# Antibody substitutions against a Caballeronia DUF1488 domain-containing protein

Target sequence: MDTLSVTEIVLATDGAAVEFPIFVGGREVRCLLTRDALEQFFWLPPDASEARVRKAFADGRNRIFALAVRRAMRAKTDSLKLTASDFER

Starting antibody Fv: VH: EVKLQESGPGLVAPSQSLSITCTVSGFSLTIFGVNWVRQPPGKGLEWLGMINRDGDTYYNSALKSRLSISKDNSKSQVFLKMNSLQTDDTARYYCARPLINELMIGFAYWGQGTSVTVSS VL: DIELTQSPASLAVSLGQRATISCRASKSLDFFELELLFWYQQKPGQPPKLLIYLAEYLDSGVPDRFWGSGSGTDFTLNIHPVEEEDAATYYCQHSLEFPYTFGAGTKLEIK

Here is the predicted structure of the unmutated complex.
């Protein structure tokens, strides 16, 4: 399934998260995906390089965006934090 | 305010090419993709293809050999070209944008469409 | 290609009654707990208007006498109470995979 364009992500300086935007209507929602979620659900090894983080995100992008969209529709905020617990459901 | 507007030739002879321009405003083509949909008179809707924000194109496989979609981000324009027109290509042609670009969720914004008649 | 089958092809409903329109997909439209199914209203001479996205959510400005339900392969659009302005053709559409496809439409008439 290829319904998404590639999204530029920003790695947090402390390595604890990945930041990316989604756009709902004309509204930008800034999303933060924790490194722990990537490690638990997207095959990211501990202490992985930036390149491995980008690959884990890219490989999981459809699932990550589906969750982000679900959260953004329920919350009317301009930011979201996506954690490992969000993927257990 | 999000707007899309199609501009096309109206009447085209069989075997000729169709070119339609979708001019957009109120959003950036670097953020949202644009889809093309047509509707023959009195009939249903047919998705033709799309161009995403990175410029990648995807086409309905039934029409892929005859379709080309391109864009100019700086002019806020998306272009549809279709070759080898036949009379059953007579339709109203729309450009549309999703409500949520990620996952192409819901075509919330449509142009008024432009009527194209293929007739000799 | 995913086929969307709408039923009925047409229906006539009295003012104030309930209209129910069915859309069945040849493949599950579930995508990580999102249902990638959309409903449009189209009146003659107008572009389609998005009514419902992700099977159940109303687009902005759509009155709440419209509602969608369903999951997987079976979806419905309901209108209650039907008003005169609801005379239109209704289409379902999916965005699970390319090509995106529409149902053939259901024409609603007010009798």
């Amino acid at each position: 399934m290829d319904t998404l364009s590639v999204t530029e992500i920003v790695l947090a300086t402390d390595g604890a998260a990945v930041e990316f935007p989604i756009f709902v209507g004309g509204r930008e929602v800034r999303c933060l995906l924790t490194r722990d979620a990537l490690e638990q659900f997207f095959w990211l090894p501990p202490d992985a390089s930036e390149a491995r983080v980008r690959k884990a995100f890219a490989d999981g992008r459809n699932r990550i965006f589906a969750l982000a969209v679900r959260r953004a529709m329920r919350a009317k905020t301009d930011s979201l934090k996506l954690t490992a617990s969000d993927f257990e459901r | 305010e999000v707007k899309l507007q199609e501009s096309g030739p109206g009447l085209v002879a069989p075997s000729q090419s169709l070119s339609i321009t979708c001019t957009v405003s109120g959003f950036s083509l670097t953020i949202f993709g644009v889809n093309w949909v047509r509707q023959p008179p009195g009939k249903g809707l047919e998705w033709l293809g799309m161009i995403n924000r990175d410029g990648d194109t995807y086409y309905n496989s039934a029409l892929k050999s005859r379709l080309s979609i391109s864009k100019d981000n700086s002019k806020s324009q998306v272009f549809l070209k279709m070759n080898s027109l036949q009379t059953d290509d007579t339709a109203r042609y729309y450009c549309a944008r999703p409500l949520i670009n990620e996952l192409m969720i819901g075509f919330a914004y449509w142009g008024q469409g432009t009527s194209v008649t293929v007739s000799s | 290609d995913i086929e969307l089958t709408q039923s009925p092809a047409s229906l006539a409903v009295s003012l104030g009654q309930r209209a129910t329109i069915s859309c069945r997909a040849s493949k599950s439209l579930d995508f990580f707990e999102l249902e990638l199914l959309f409903w449009y209203q189209q009146k003659p001479g107008q572009p389609p208007k998005l009514l419902i996205y992700l099977a159940e959510y109303l687009d902005s400005g759509v009155p709440d006498r419209f509602w969608g339900s369903g999951s997987g392969t079976d979806f419905t659009l309901n209108i209650h109470p039907v008003e005169e302005e609801d005379a239109a053709t209704y289409y379902c559409q999916h965005s699970l995979e390319f090509p995106y496809t529409f149902g053939a439409g259901t024409k609603l008439e007010i009798k």

The site on this DUF1488 protein includes a helical face from Asn62 to Arg74, a strand from Pro21 to Val24 followed by two glycines, and an N-terminal loop. At the start, VL lies mainly against the helix, while CDR-H3 of VH reaches both helix and strand.

Antibody residues carry VH or VL and are numbered sequentially along each chain; all other residues are the target's. Every structure and binding outcome here is computed, not measured. Each trial modifies the working design, the best one so far, and is compared with it.

## VH Asn101→Pro and VH Ile105→Leu

What follows from putting proline and leucine into CDR-H3?

The variant is predicted to bind worse. VH Pro101 rests against Phe23, which the asparagine only grazes, but VH Leu105 loosens the contact with Val69. The backbone hydrogen bond from VH Leu99 to Gly25 also disappears, suggesting a shifted loop. The starting design stays.

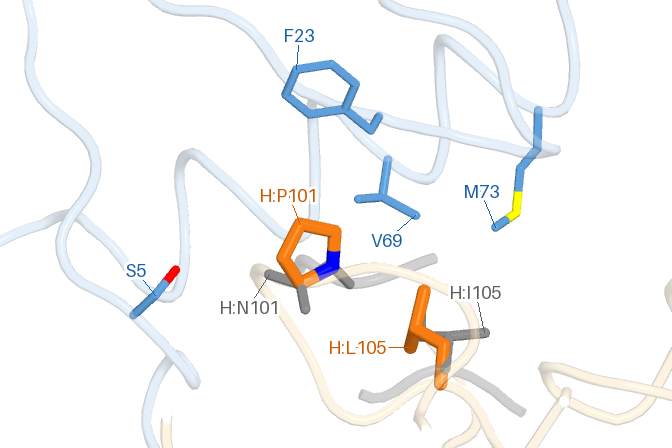
VH Asn101→Pro and VH Ile105→Leu near Phe23 and Val69, with old side chains gray, new ones orange and target residues blue. These views use one predicted model apiece and draw its polar contacts as dashes; the text counts only contacts that most of the models share.

## VH Glu102→Tyr, VL Phe32→Tyr and VL Glu33→Val

How does the design fare with two new tyrosines and a valine?

Predicted affinity increases, and all three substitutions enter the working design. VH Tyr102 keeps contact with Ile22 and Phe65, though not the glutamate's hydrogen bond to Phe23. VL Tyr32 adds Asn62, while VL Val33 trades a salt bridge with Arg70 for packing against Ala66 and Leu67. Covering nonpolar surface may outweigh the lost polar bonds, but no single substitution can be credited.

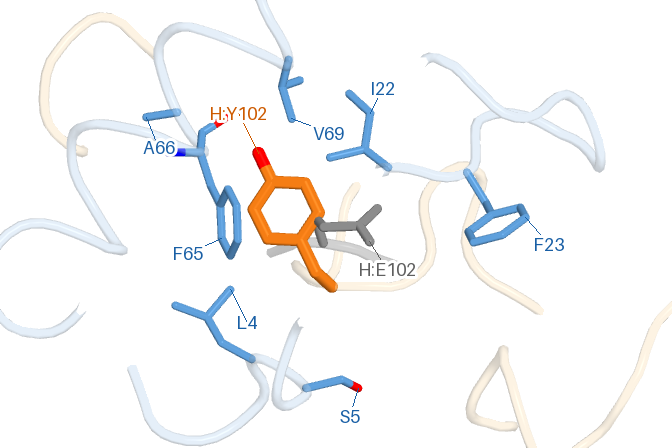
VH Glu102→Tyr beside Ile22, Phe23 and Phe65.

## VH Leu99→Met, VL Tyr32→Arg and VL Glu97→Thr

What happens when arginine faces the helix, with methionine and threonine added elsewhere?

Predicted affinity decreases sharply, and the variant, which has no reliable pose, is dropped. VL Tyr32 ordinarily lies against Asn62, Arg63 and Ala66. Arginine removes that ring and may repel Arg63, although the other substitutions could contribute.

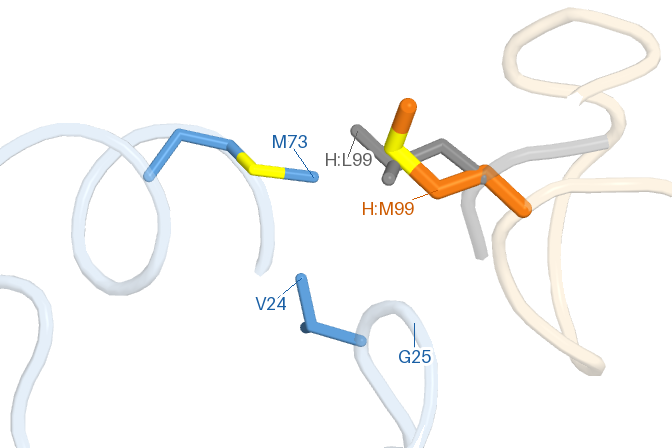
VH Leu99→Met near Val24, Gly25 and Met73.

## VH Ile100→Leu, VH Tyr109→Arg and VL Glu97→Gln

Does reshaping one hydrophobic side chain and replacing two peripheral ones matter?

Predicted affinity is about the same, so the working design stands. VH Leu100 keeps Val24 and Val69 but loses Met73, and the other two positions have little contact to give up. New packing elsewhere, on Thr3 and Gly26, may offset the losses.

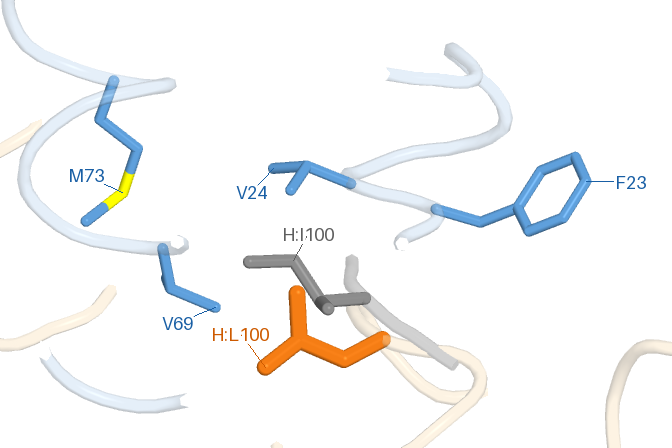
VH Ile100→Leu among Val24, Val69 and Met73.

## VH Tyr102→Arg, VL Phe31→Thr and VL Leu34→Trp

What comes of removing two aromatic rings and introducing another?

This combination is predicted to bind far worse and is discarded. Without a dependable pose, only the old contacts offer clues. Arginine would bring charge to Ile22 and Phe65, threonine would cover less of Met1, Asn62 and Ala66, and tryptophan might crowd the helix.

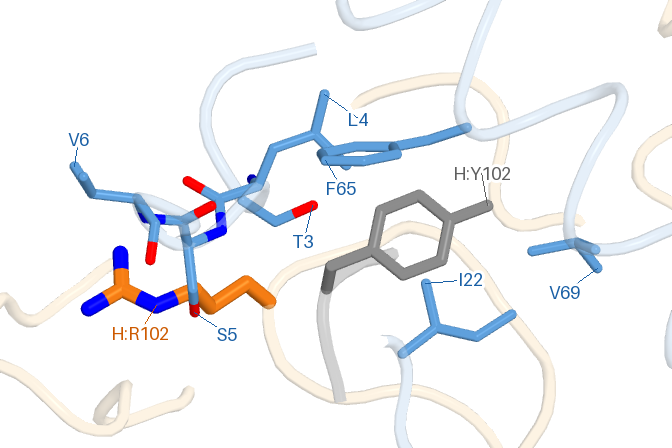
VH Tyr102→Arg near Ile22 and Phe65, with the variant overlaid on the working design's pose.

## VH Ile31→Tyr, VH Asn101→Gln and VL Tyr100→Ser

How do two substitutions beside Phe23 and one near Thr3 play out?

They leave predicted affinity essentially unchanged and are not kept. In the working design, VH Asn101 now forms a backbone-to-backbone hydrogen bond with Phe23 and packs against it. Glutamine preserves both. VH Tyr31 loses Phe23 and VL Ser100 loses a faint contact with Thr3, apparently at little net cost.

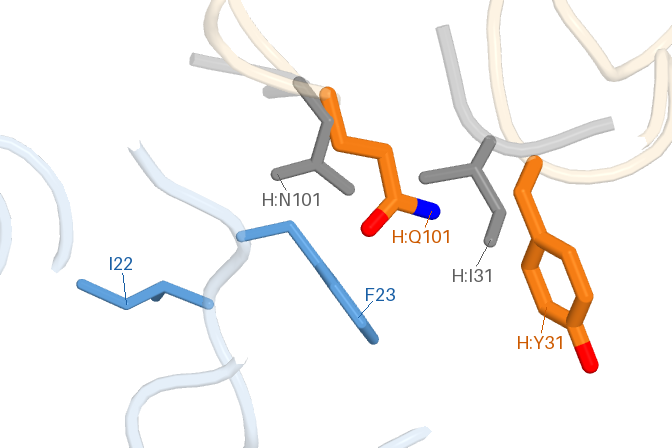
VH Asn101→Gln and VH Ile31→Tyr beside Ile22 and Phe23.

## VL Tyr32→Asn and VL Leu34→Ile

What do asparagine and isoleucine do against the helix?

Predicted affinity decreases steeply, no convincing complex emerges, and neither is retained. The original pair covers Asn62, Arg63, Ala66, Val69 and Arg70. Asparagine offers less surface than tyrosine, and isoleucine branches closer to the backbone than leucine, so either could spoil the fit.

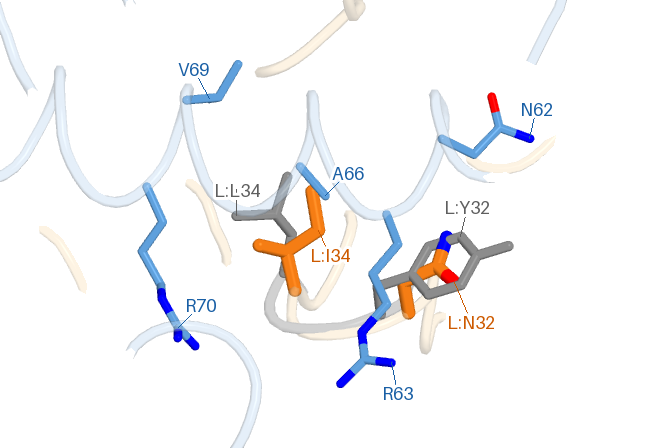
VL Tyr32→Asn and VL Leu34→Ile near Arg63, Ala66 and Arg70.

## VH Asn101→Gly, VH Tyr102→Gly and VL Leu36→Phe

What is the effect of adjacent glycines plus a new phenylalanine?

The variant is predicted to bind much worse and is set aside, its placement uncertain. The glycines remove side chains that meet Phe23, Ile22 and Phe65, and may make CDR-H3 too flexible. VL Leu36 only brushes Met1, but a ring there could disturb neighboring loops.

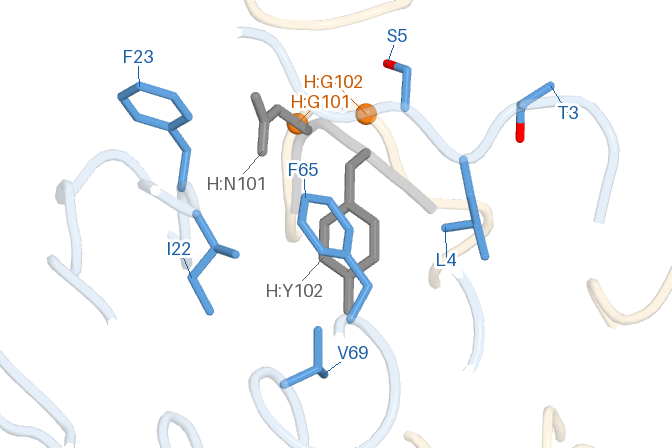
VH Asn101→Gly and VH Tyr102→Gly near Ile22, Phe23 and Phe65.

## VH Asn101→Ser, VL Val33→Gly and VL Tyr57→Phe

Where does trimming three contacting side chains lead?

It leads to a large decrease in predicted affinity, so the working design remains. VH Ser101 loses the hydrogen bonds to Phe23, VL Gly33 gives up Ala66 and Leu67, and VL Phe57 meets Met73 instead of hydrogen bonding to Arg74. Simultaneous losses at strand and helix plausibly add up.

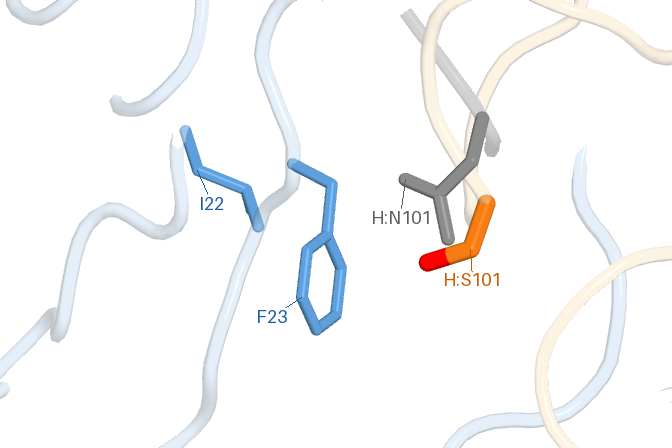
VH Asn101→Ser beside Ile22 and Phe23.

## VH Phe107→Met and VL Tyr53→Arg

How does a CDR-H3 methionine perform alongside a framework arginine?

The pair is predicted to bind better and joins the working design. VH position 107 has no lasting target contact before or after, and VL Arg53 lies against Met73 as the tyrosine does. VL Leu54 and VL Tyr57 gain contact with Met73, so the benefit may be indirect.

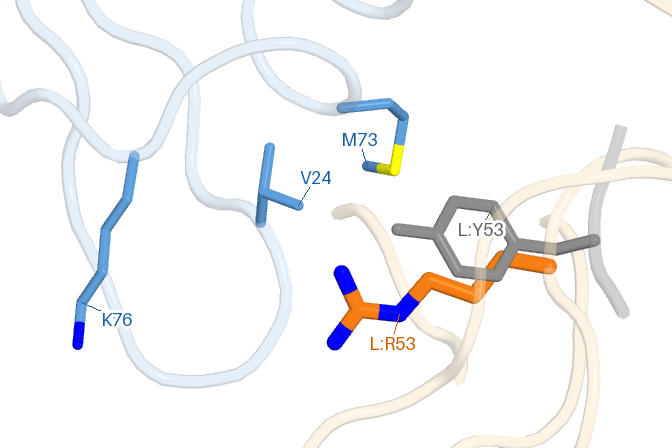
VL Tyr53→Arg near Val24, Met73 and Lys76.

## VL Tyr32→Glu and VL Leu34→Ser

What if the surface facing the helix becomes more polar?

Predicted affinity decreases greatly, with no trustworthy pose, and the pair is rejected. Although glutamate might complement Arg63, both substitutions remove bulk that covers Ala66, and serine is a small replacement for leucine beside Val69. Lost nonpolar packing is a likely explanation.

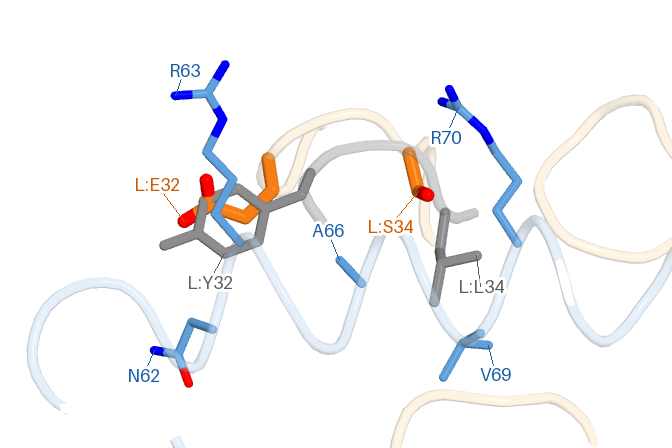
VL Tyr32→Glu and VL Leu34→Ser near Arg63, Ala66 and Val69.

## VH Met104→Asp, VL Val33→Glu and VL Arg53→Tyr

What results from restoring two starting residues and adding an aspartate?

The result is predicted to bind far worse and is not adopted. VL Glu33 regains its salt bridge with Arg70 but loses Ala66 and Leu67, again suggesting that packing is worth more here. VL Tyr53 still meets Met73, VH Asp104 makes no stable contact, and VL Tyr57 stops packing against Arg74.

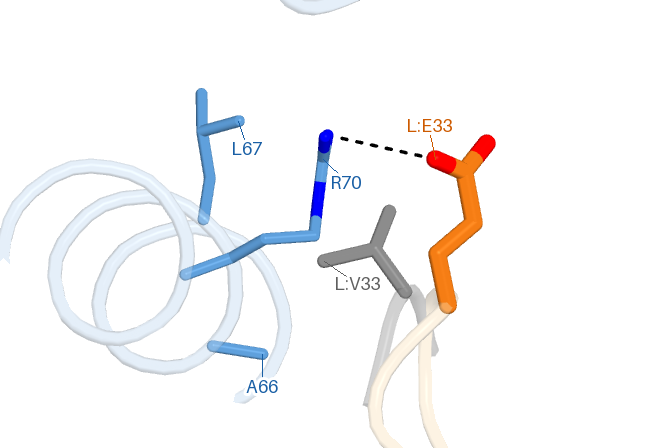
VL Val33→Glu beside Ala66, Leu67 and Arg70.

## VH Phe32→Pro, VH Asn101→Ser and VL Phe98→Tyr

How do proline and serine by the strand combine with tyrosine in CDR-L3?

Predicted affinity decreases markedly, and none is carried forward. VH Pro32 loses Phe23, as does neighboring VH Ile31. VH Ser101 keeps one hydrogen bond to Phe23 but loses the backbone pairing and packing. A new contact between VL Tyr98 and Asp2 apparently cannot compensate.

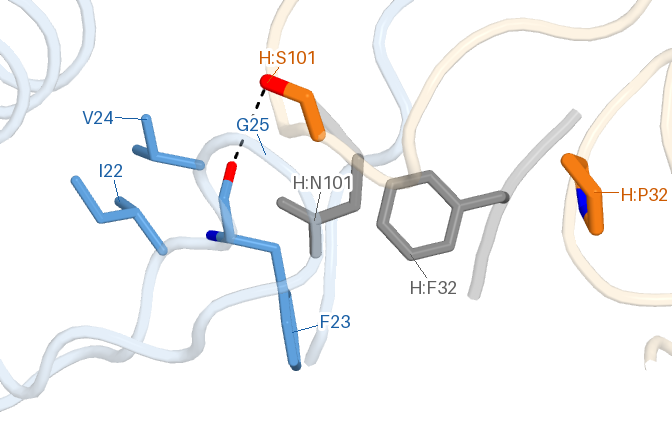
VH Asn101→Ser and VH Phe32→Pro near Phe23, Val24 and Gly25.

## VH Asn101→Thr, VH Tyr102→Gly and VH Met104→Asp

What do threonine, glycine and aspartate do together in CDR-H3?

Predicted affinity holds roughly level, and the working design is unchanged. VH Thr101 preserves the asparagine's interactions with Phe23. VH Gly102 loses the ring's packing but hydrogen bonds to Arg61 through its backbone, while VH Asp104 bonds to Ser5. The ring thus seems dispensable in this setting.

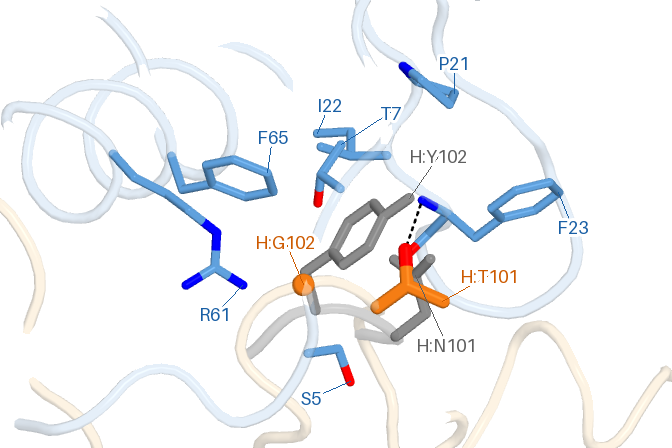
VH Asn101→Thr and VH Tyr102→Gly near Phe23, Arg61 and Phe65.

## VL Leu34→Tyr and VL Leu36→Phe

What happens when two CDR-L1 leucines become aromatic?

The antibody is predicted to bind much worse and cannot be placed reliably, so both leucines stay. Tyrosine may not fit where VL Leu34 meets Ala66, Val69 and Arg70. However, VL Phe36 also appears in an earlier unsuccessful trial, so the cause is unresolved.

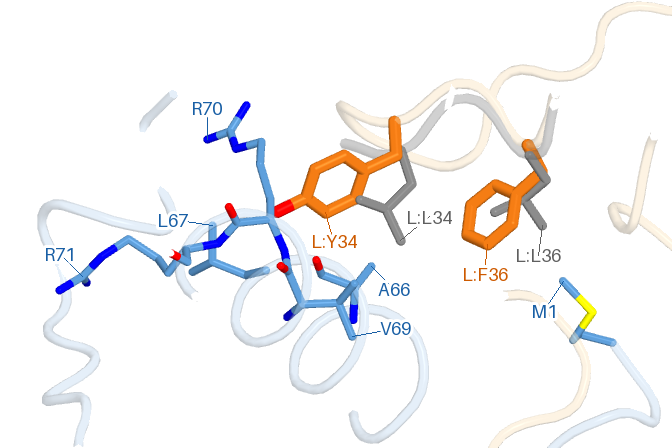
VL Leu34→Tyr and VL Leu36→Phe near Met1, Ala66 and Arg70, with the variant overlaid on the working design's pose.

## VH Tyr102→His, VL Leu96→Val and VL Phe98→Arg

Does a smaller ring, with two CDR-L3 substitutions, shift the balance?

The variant is predicted to bind about as well and is not taken up. VH His102 keeps Phe65 and exchanges Leu4 for Thr3 and Ile22. VL Val96 and VL Arg98 merely skim the target's N terminus, which may explain their tolerance.

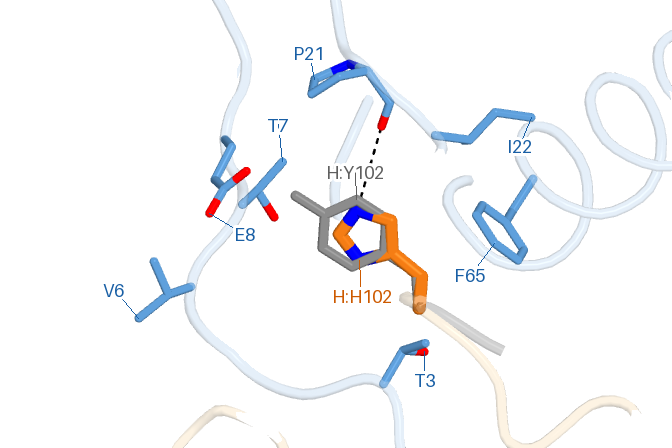
VH Tyr102→His near Thr3, Ile22 and Phe65.

## VH Asn101→Gly, VL Val33→Glu and VL Tyr57→Phe

How does glycine at the strand fare with glutamate and phenylalanine at the helix?

A large decrease in predicted affinity rules out this set. VH Gly101 retains only the backbone pairing with Phe23, and VL Glu33 loses the valine's packing without forming a salt bridge. VL Phe57 still touches Met73 and Arg74 but lacks the hydrogen bond. These losses cannot be weighed separately here.

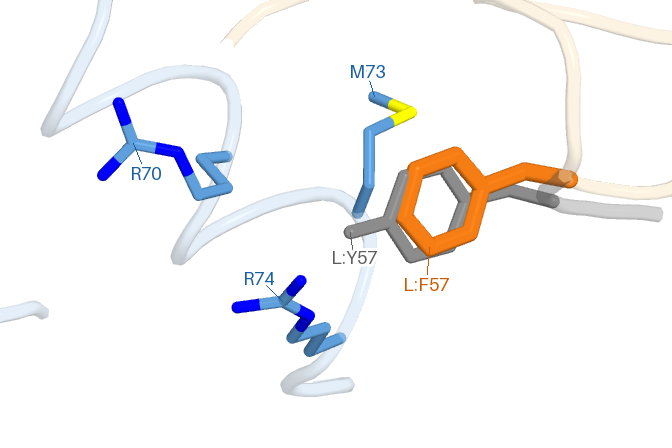
VL Tyr57→Phe beside Arg70, Met73 and Arg74.

## VH Arg97→Ile, VH Ile100→Val and VL Tyr57→Phe

What does the same phenylalanine do when paired with isoleucine and valine in CDR-H3?

Predicted affinity increases, and all three are kept. VL Phe57 loses the hydrogen bond to Arg74 but packs across Arg70, Met73 and Arg74. VH Ile97 drops the arginine's bond to the Gly25 backbone, and VH Tyr109 forms one instead. VH Val100 keeps Val69 while VH Leu99 takes over Val24. The gain belongs to the group, but suggests that VL Phe57 alone does not explain the earlier setbacks.

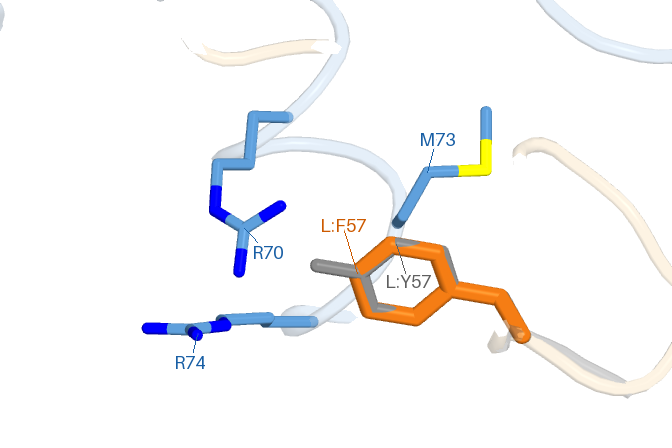
VL Tyr57→Phe with Arg70, Met73 and Arg74.

## The final design

The last trial yields the best design overall, predicted to bind far better than the start, with a confidently modelled interface. It carries VH Arg97→Ile, VH Ile100→Val, VH Glu102→Tyr, VH Phe107→Met, VL Phe32→Tyr, VL Glu33→Val, VL Tyr53→Arg and VL Tyr57→Phe.

Final sequence: VH: EVKLQESGPGLVAPSQSLSITCTVSGFSLTIFGVNWVRQPPGKGLEWLGMINRDGDTYYNSALKSRLSISKDNSKSQVFLKMNSLQTDDTARYYCAIPLVNYLMIGMAYWGQGTSVTVSS VL: DIELTQSPASLAVSLGQRATISCRASKSLDFYVLELLFWYQQKPGQPPKLLIRLAEFLDSGVPDRFWGSGSGTDFTLNIHPVEEEDAATYYCQHSLEFPYTFGAGTKLEIK

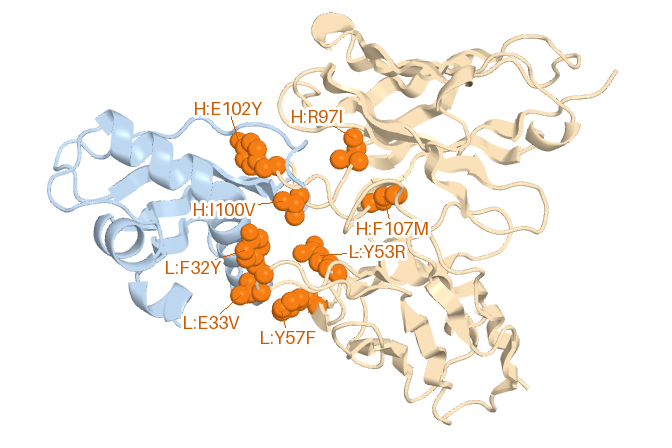
The final complex, with the target pale blue, the antibody pale orange and side chains that differ from the start as orange spheres.

## What this target wants

Along the helix, the predictions favor nonpolar packing despite the target's arginines: aromatic rings at VL positions 31 and 32, valine at VL 33 and leucine at VL 34, all surrounding Ala66. Farther along, they favor covering Met73, as VL Arg53, VL Leu54 and VL Phe57 do.

At the strand, they favor backbone hydrogen bonds from VH 101 to Phe23 and from VH 99 to Gly25. Asparagine, glutamine or threonine at VH 101 combines that pairing with packing, supported by VH Phe32. VH 100 suits an aliphatic side chain against Val69. VH 102 is more permissive, accepting tyrosine or histidine against Phe65, and even glycine in one combination.

The predictions disfavor variants with proline, glycine or serine at VH 101, nonaromatic polar residues at VL 32, glycine or glutamate at VL 33, or any tested replacement of VL Leu34. Because every trial combines substitutions, these preferences are inferences from recurring patterns.